# Tuning a nanobody against SdhE, substitution by substitution

The target is the FAD assembly factor SdhE from Rhodobacterales.

Target sequence: MKQSSSKEPRDIREKRLRMRSMRRGTKEMDIILEGFVAMSLSNFDNGTLDEYEALLDENDQDLYQWISGQTDIPSQHTKVINLIKTYLHHKRG

Starting nanobody, numbered sequentially along the chain: QVQLVESGGGLVQAGGSLRLSCAASGSISKFKSMGWYRQAPGKQRELVAAIYSNGATIYADSVKGRFTLSRDNAKNTVYLQMNSLKPEDTAVYYCNVYESNDYWGQGTQVTVSS

The two are predicted to dock like this:
């Protein structure tokens, strides 16, 4: 079984993604993503986790611009960015 | 337009259970989230639980493990099963549907006596 295609245990994957979420390049993105994963990550199915992991490969300037609505969201990130915006909606309200 | 009708609130002793229902009229196929908020006297309204459009659910830390949110698409209804209720759960509970704007139910009172 190829190492890159083998299943990572869910708890290990969540730990890794939480670390990547908290260790960004900007304070704003650290706060947003840390709160989002604390509230949401354990509830995602594997497909949504895959999409979130792909989002984490993007740089913080792009993430912030998409989340704040300054630029259009790329189609491959629309679902997860909208989840983050919905989280922020609930947090602010 | 979406209209929300809550039911299931009431008075219950600590440790007890209640099940809240929220029946939606109109289209909910475009929602971003559906769920429940609550507001206790003198406090700000807070999120209790929400289900995202992709099926993922979130819960406030204070209710994790005790409350369960579920959705019955055939009846356009969401449910909040509240177990192991505590006096601090006393509040008016509001159904919420979020799409471009928030839609709110009328509120249903939940009172948990010690």
């Amino acid at each position: 079984m190829k190492q890159s295609s083998s299943k990572e245990p869910r708890d290990i994957r969540e730990k890794r993604l939480r670390m990547r979420s908290m260790r960004r390049g900007t304070k704003e993105m650290d706060i947003i993503l840390e709160g989002f994963v604390a509230m949401s990550l354990s509830n995602f199915d594997n497909g949504t986790l895959d999409e979130y992991e792909a989002l984490l490969d993007e740089n913080d300037q792009d993430l912030y611009q998409w989340i704040s609505g300054q630029t259009d969201i790329p189609s491959q990130h629309t679902k997860v960015i909208n989840l983050i915006k919905t989280y922020l909606h609930h947090k602010r309200g | 337009q979406v209209q929300l009708v809550e039911s299931g609130g009431g008075l219950v002793q600590a440790g007890g259970s209640l099940r809240l229902s929220c029946a939606a009229s109109g289209s909910i196929s475009k929602f971003k989230s559906m769920g429940w908020y609550r507001q206790a006297p003198g406090k700000q309204r807070e999120l209790v639980a929400a289900i995202y459009s992709n099926g993922a659910t979130i819960y406030a830390d204070s209710v994790k493990g005790r409350f369960t949110l579920s959705r019955d698409n055939a009846k356009n209804t969401v449910y909040l099963q509240m177990n192991s209720l505590k006096p601090e759960d006393t509040a008016v509970y509001y159904c919420n549907v979020y799409e471009s704007n928030d839609y709110w139910g009328q509120g249903t009172q939940v009172t948990v006596s010690s």

All structures and binding effects described here come from computation rather than experiment.

## 1. I58->W

The first candidate makes the substitution I58->W in the nanobody's CDR2, and the modelled interaction gets weaker. The original isoleucine rests against the target's M39 and S40, both in a helix. With tryptophan, the nanobody can no longer be placed reliably. The large ring may not fit beside that helix, though there are no trustworthy new contacts to confirm this. The starting nanobody remains the working design.

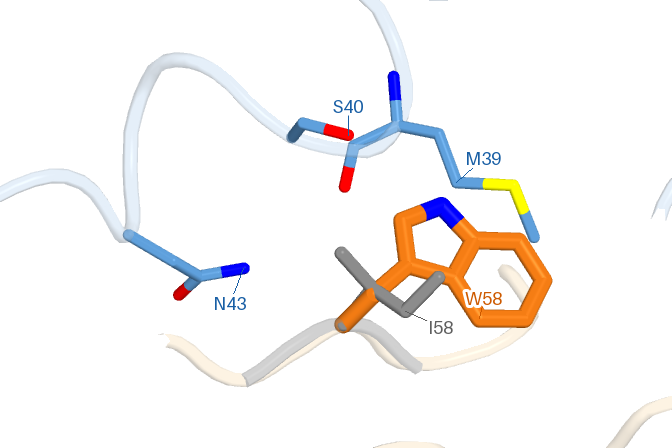
I58->W overlaid on the earlier pose near target M39, S40 and N43, with the old side chain in gray, the new one in orange and target residues in blue. Here and below, any dashes link polar atoms that lie close in one sampled model; the discussion ignores those that don't recur across predictions.

## 2. I58->S and D102->N

Pairing I58->S in CDR2 with D102->N in CDR3 is expected to reduce affinity. Serine offers much less nonpolar surface than isoleucine to target M39 and S40. Asparagine removes the charge from D102, which hydrogen-bonds to target H89. Either change could matter, but the resulting complex is too uncertain to tell them apart, and neither is kept.

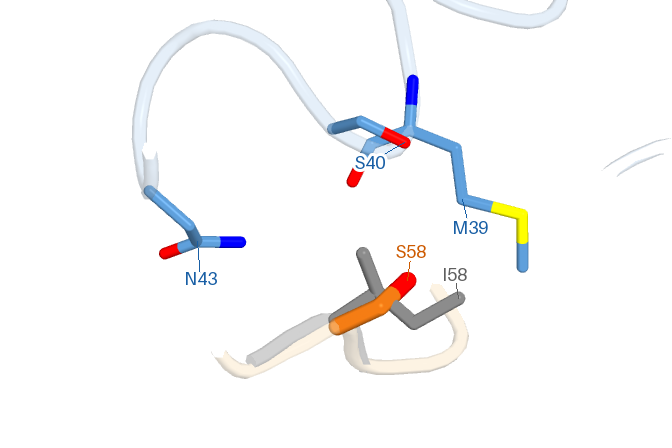
I58->S overlaid on the earlier pose, with target M39, S40 and N43.

## 3. T57->F and D102->L

With T57->F in CDR2 and D102->L in CDR3, the predicted effect is negative. T57 bonds to target N43 through the backbone, a link that could in principle survive a new side chain. Leucine's side chain, however, cannot reproduce the hydrogen bond from D102 to target H89. That is a plausible cost, but no dependable structure emerges to check it. Both substitutions are dropped.

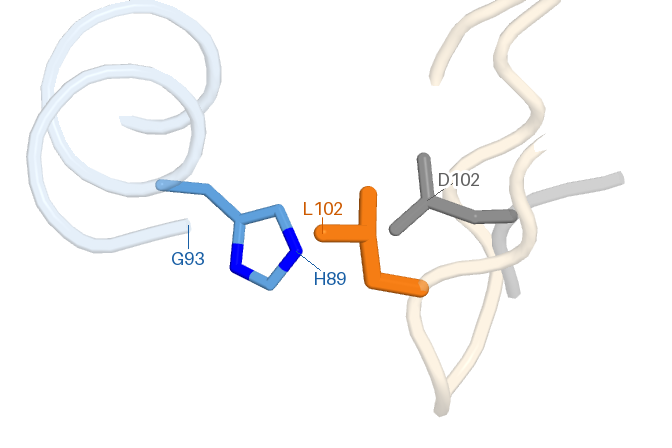
D102->L beside target H89 and G93.

## 4. N54->M and Y59->V

This candidate changes CDR2 with N54->M and Y59->V, and is predicted to bind more tightly. Where N54 touches target L83, the longer, nonpolar methionine also reaches F44 and T48. Position 59 only grazes target M39, whether it holds tyrosine or valine. Nearby, the nanobody's Y52 gains a hydrogen bond to the backbone of target L83.

Better coverage of a largely hydrophobic patch is a tempting explanation, but the substitutions arrive together, so neither can take the credit alone. Both enter the working design.

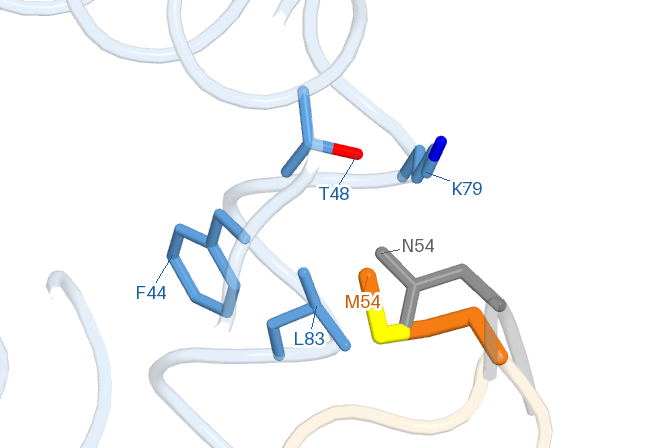
N54->M among target F44, T48, K79 and L83.

## 5. S33->A and T57->D

Combining S33->A in CDR1 with T57->D makes the modelled interaction much weaker. Alanine lacks the hydroxyl that lets S33 hydrogen-bond to target H90. Aspartate adds a charge where T57 now only brushes target M39, S40 and N43. The lost bond or the new charge could be responsible, but the candidate's position on the target is unresolved. The working design stays as it is.

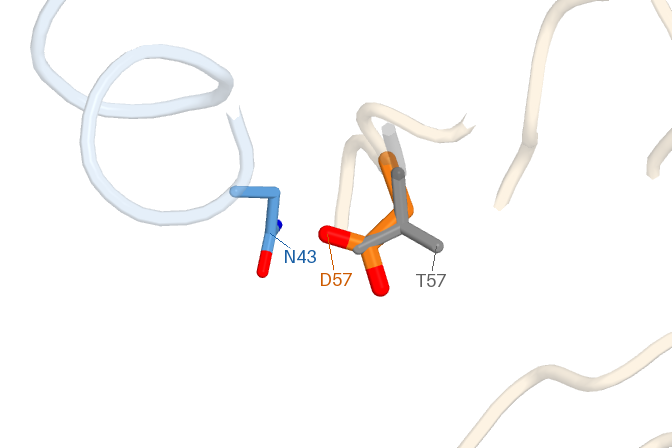
T57->D overlaid on the earlier pose, next to target N43.

## 6. Y98->V

On its own, Y98->V in CDR3 is expected to reduce affinity sharply. The tyrosine lies against target T86 and H89, about a turn apart on a helix, and with valine no convincing complex forms. A short, branched side chain probably cannot span the surface that the aromatic ring covers. Because nothing else changes, the loss can be assigned to this position, and Y98 stays.

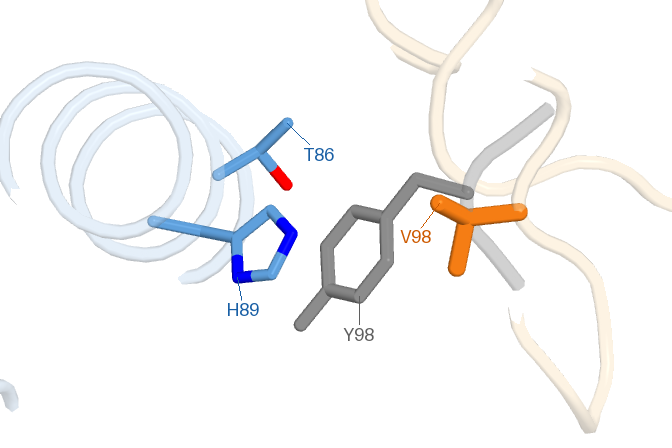
Y98->V overlaid on the earlier pose, with target T86 and H89.

## 7. A50->T

The CDR2 substitution A50->T leaves predicted binding essentially unchanged. Alanine and threonine both sit against target H90. There seems to be room for a slightly larger residue, but the added hydroxyl finds no hydrogen bond to the target. The working design keeps alanine.

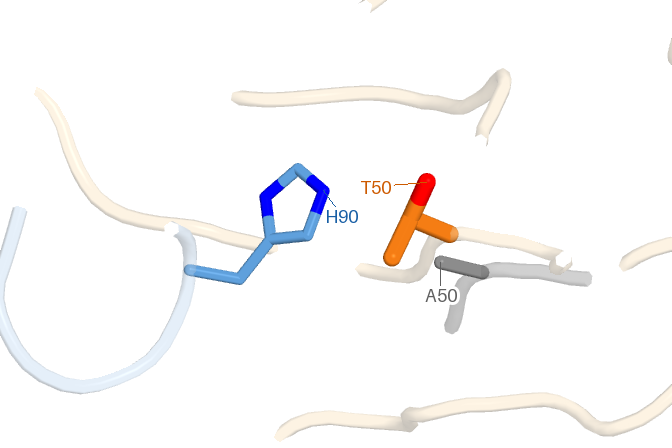
A50->T beside target H90.

## 8. T57->H and Y98->T

For T57->H together with Y98->T, the predicted effect is strongly negative. T57 has only glancing contact around target N43, whereas Y98 lies against target T86 and H89. The new contacts cannot be read with confidence. Threonine is close to valine in shape, so candidate 6 suggests that losing the ring could be enough, although the histidine may contribute. Neither is adopted.

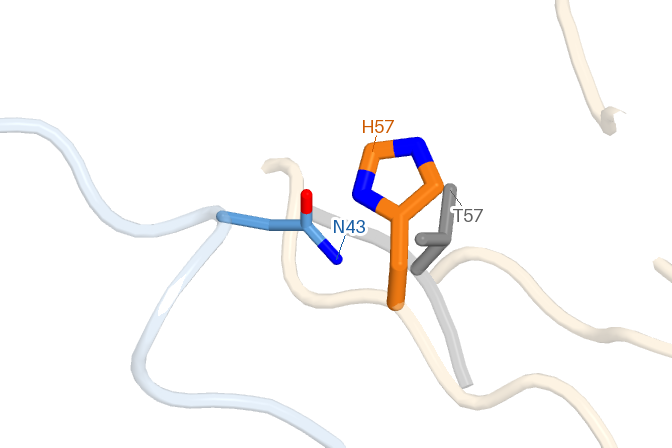
T57->H overlaid on the earlier pose, near target N43.

## 9. I58->M

With the single CDR2 substitution I58->M, the nanobody is predicted to bind far more tightly. In the working design, isoleucine contacts target M39 and H90. Methionine keeps both and adds Y87. Its flexible, unbranched chain probably reaches a surface that isoleucine cannot, without the rigid bulk of tryptophan.

The interface adjusts elsewhere too. The nanobody's M54 meets target K79, framework K64 hydrogen-bonds to the backbone of target A38, and A50 loses touch with target H90. M58 joins the working design.

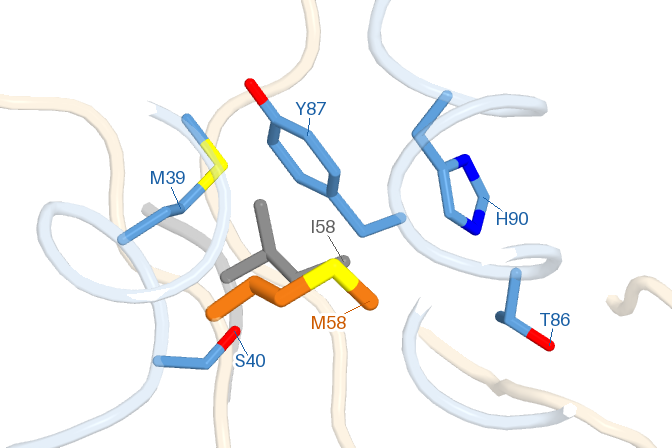
I58->M among target M39, S40, T86, Y87 and H90.

## 10. T57->I and V59->Y

Here T57->I accompanies V59->Y, which restores the starting tyrosine, and the modelled interaction gets much weaker. In the current working design, T57 holds target N43 through both backbone and side-chain hydrogen bonding. Isoleucine loses these bonds and merely skims target M39 and N43. Position 59 stays at the fringe of target M39 either way. The lost bonds are the visible difference, but an effect of the tyrosine cannot be excluded. The pair is discarded.

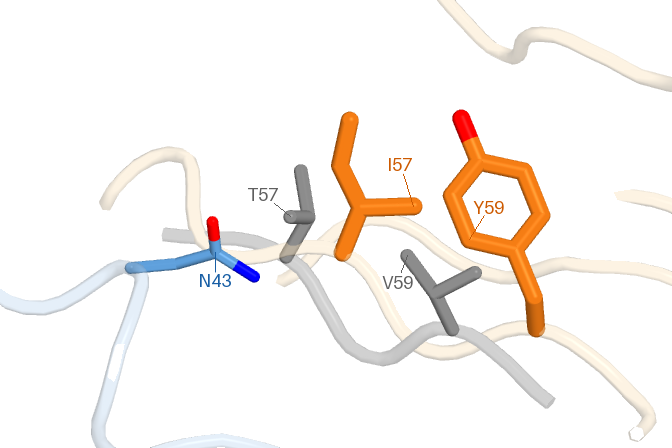
T57->I and V59->Y, with target N43.

## 11. A56->L and Y98->D

A candidate carrying A56->L in CDR2 and Y98->D is predicted to bind far more weakly. The small A56 nestles against target F44, where leucine may be crowded. Aspartate replaces the ring on target T86 and H89 with a short, charged group. No reliable arrangement emerges, and since removing Y98 is already costly in candidate 6, this says little about leucine itself. Neither carries forward.

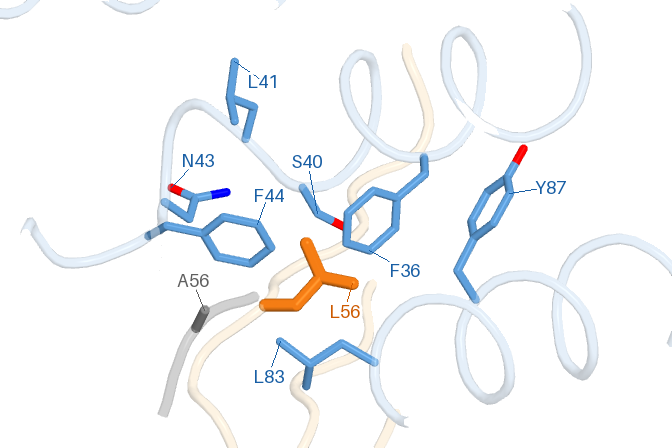
A56->L overlaid on the earlier pose, among target residues including F36, N43, F44 and Y87.

## 12. T57->W and N96->Q

The predicted effect of T57->W with the CDR3 substitution N96->Q is neutral. Tryptophan keeps the backbone hydrogen bond to target N43 and leans on that residue in place of threonine's side-chain bond. Position 96 hardly reaches target H90 before or after.

Elsewhere, the nanobody's L47 and M58 gain contact with target M39 and S40, respectively, while K64 loses its bond to target A38. Gains and losses may cancel, and the working design is unchanged.

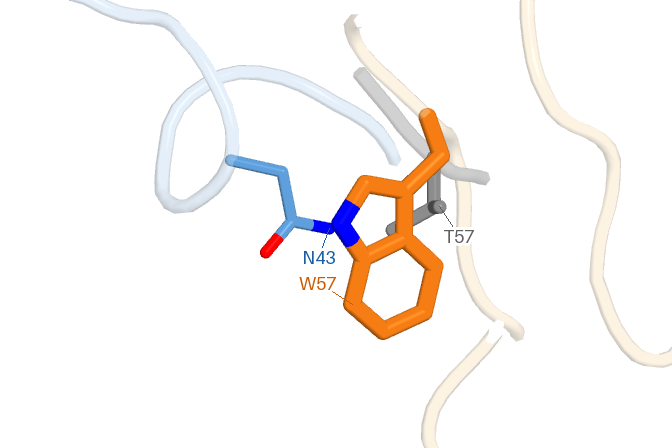
T57->W beside target N43.

## 13. S100->E

Introducing S100->E in CDR3 is expected to leave affinity about the same. Neither residue makes lasting contact with the target, which probably explains why the added charge matters so little. The nanobody's M54 loses its contact with target K79 at no evident cost. Serine is retained.

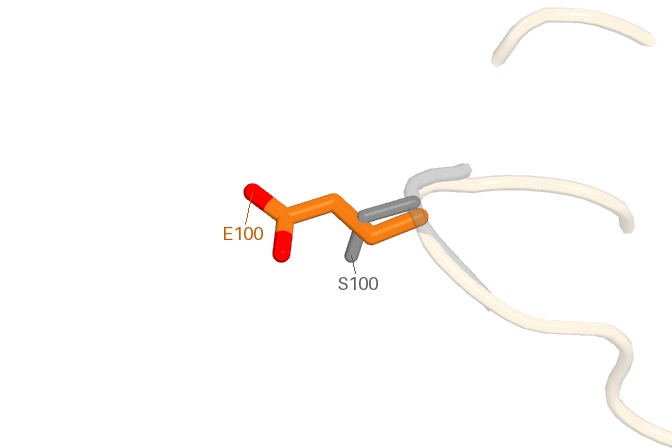
S100->E, with no target residue close enough to be drawn.

## 14. M54->N and T57->S

When M54->N restores the starting asparagine alongside T57->S, the modelled interaction gets stronger. Methionine lies against target T48, K79 and L83. Asparagine gives up K79, keeps L83 and forms a hydrogen bond to T48. Serine preserves threonine's hydrogen bonding to target N43 while shedding a methyl group.

A polar partner may suit T48 in this context, or the smaller serine may fit more easily, and the pair does not separate these possibilities. It does show that methionine at 54 is dispensable here. Both substitutions enter the working design.

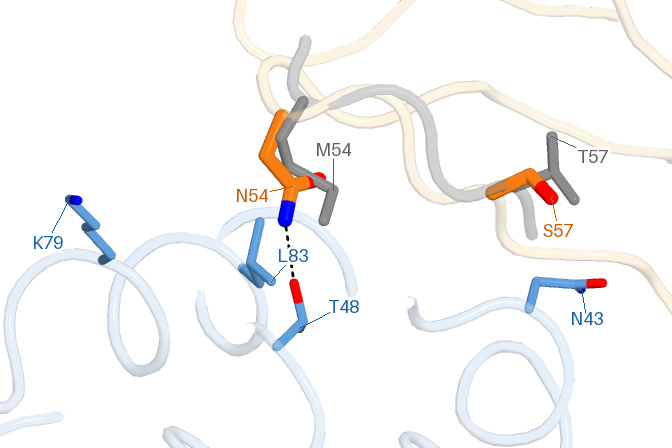
M54->N and T57->S, with target N43, T48, K79 and L83.

## 15. S33->K and Y98->N

Together, S33->K and Y98->N are expected to reduce affinity greatly. A long, positive lysine replaces the small hydrogen-bond partner of target H90, and asparagine removes the ring lying on target T86 and H89. Both changes face the same stretch of helix and could disrupt it as a docking surface, though the new geometry is too uncertain to interpret. Both are left out.

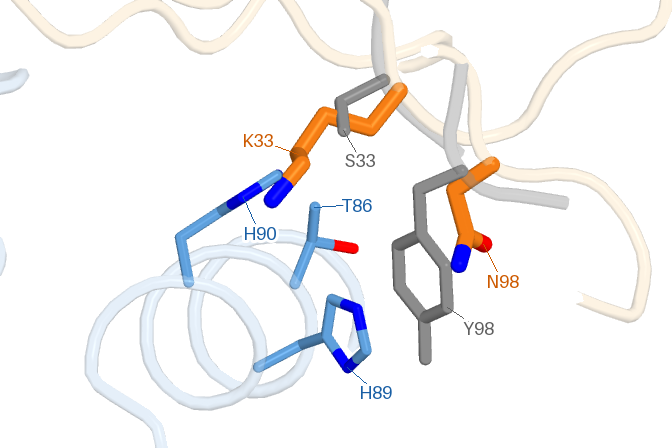
S33->K and Y98->N overlaid on the earlier pose, with target T86, H89 and H90.

## 16. S33->R and Y52->I

Making S33->R in CDR1 and Y52->I in CDR2 has a strongly negative predicted effect. In the working design, S33 bonds to target H90, while Y52 hydrogen-bonds to target S40 and rests against S40, L83 and T86. Isoleucine has neither tyrosine's hydroxyl nor its reach, and arginine may be too large beside H90. The candidate has no well-defined placement, so these remain inferences. The working design stands.

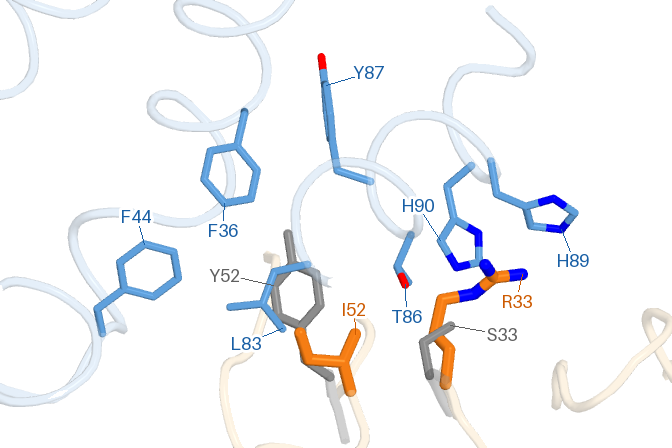
Y52->I and S33->R overlaid on the earlier pose, among target residues including L83, T86, Y87 and H90.

## What the predictions favor against SdhE

The best design is candidate 14, which differs from the start by T57->S, I58->M and Y59->V. It is predicted to bind far more tightly than the starting nanobody, and its interface is modelled with confidence.

Final sequence: QVQLVESGGGLVQAGGSLRLSCAASGSISKFKSMGWYRQAPGKQRELVAAIYSNGASMVADSVKGRFTLSRDNAKNTVYLQMNSLKPEDTAVYYCNVYESNDYWGQGTQVTVSS

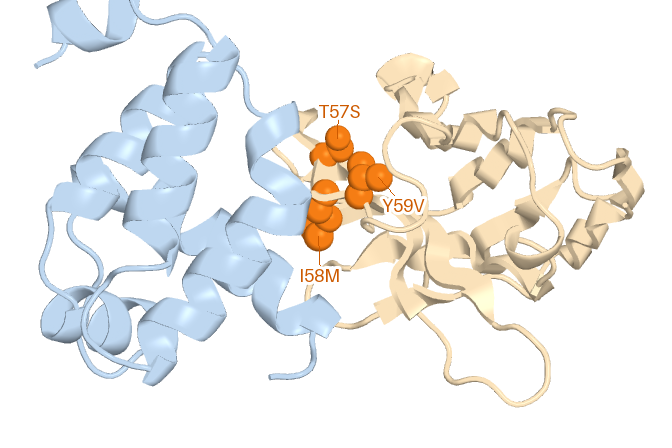
The final complex, with the target in pale blue, the nanobody in pale orange and the side chains that differ from the start as orange spheres.

The predictions favor a binder that bridges the target's M39 to T48 region and its L83 to H90 helix. The clearest gain comes from a flexible, hydrophobic methionine at nanobody position 58, touching target M39 and H90. Bulky tryptophan there is disfavored. The clearest residue to preserve is the aromatic Y98 on target T86 and H89, since every candidate that shrinks it fares much worse. The nanobody's Y52 also spans the two regions, though it is never changed alone.

Around these, the favored design places polar nanobody side chains: S33 and framework Y37 bond to target H90, D102 to target H89, N54 to target T48, and S57 to target N43. Position 57 also tolerates tryptophan in a candidate that keeps the backbone bond. The small A56 fits against target F44, framework L47 touches target M39 and H90, and V59 makes a backbone-to-backbone hydrogen bond with target M39.

Candidates that replace S33 or D102 all lose ground in the predictions, always alongside another substitution, so leaving those residues alone is the cautious choice. A slightly larger residue at 50 or a negative charge at 100 brings no predicted benefit.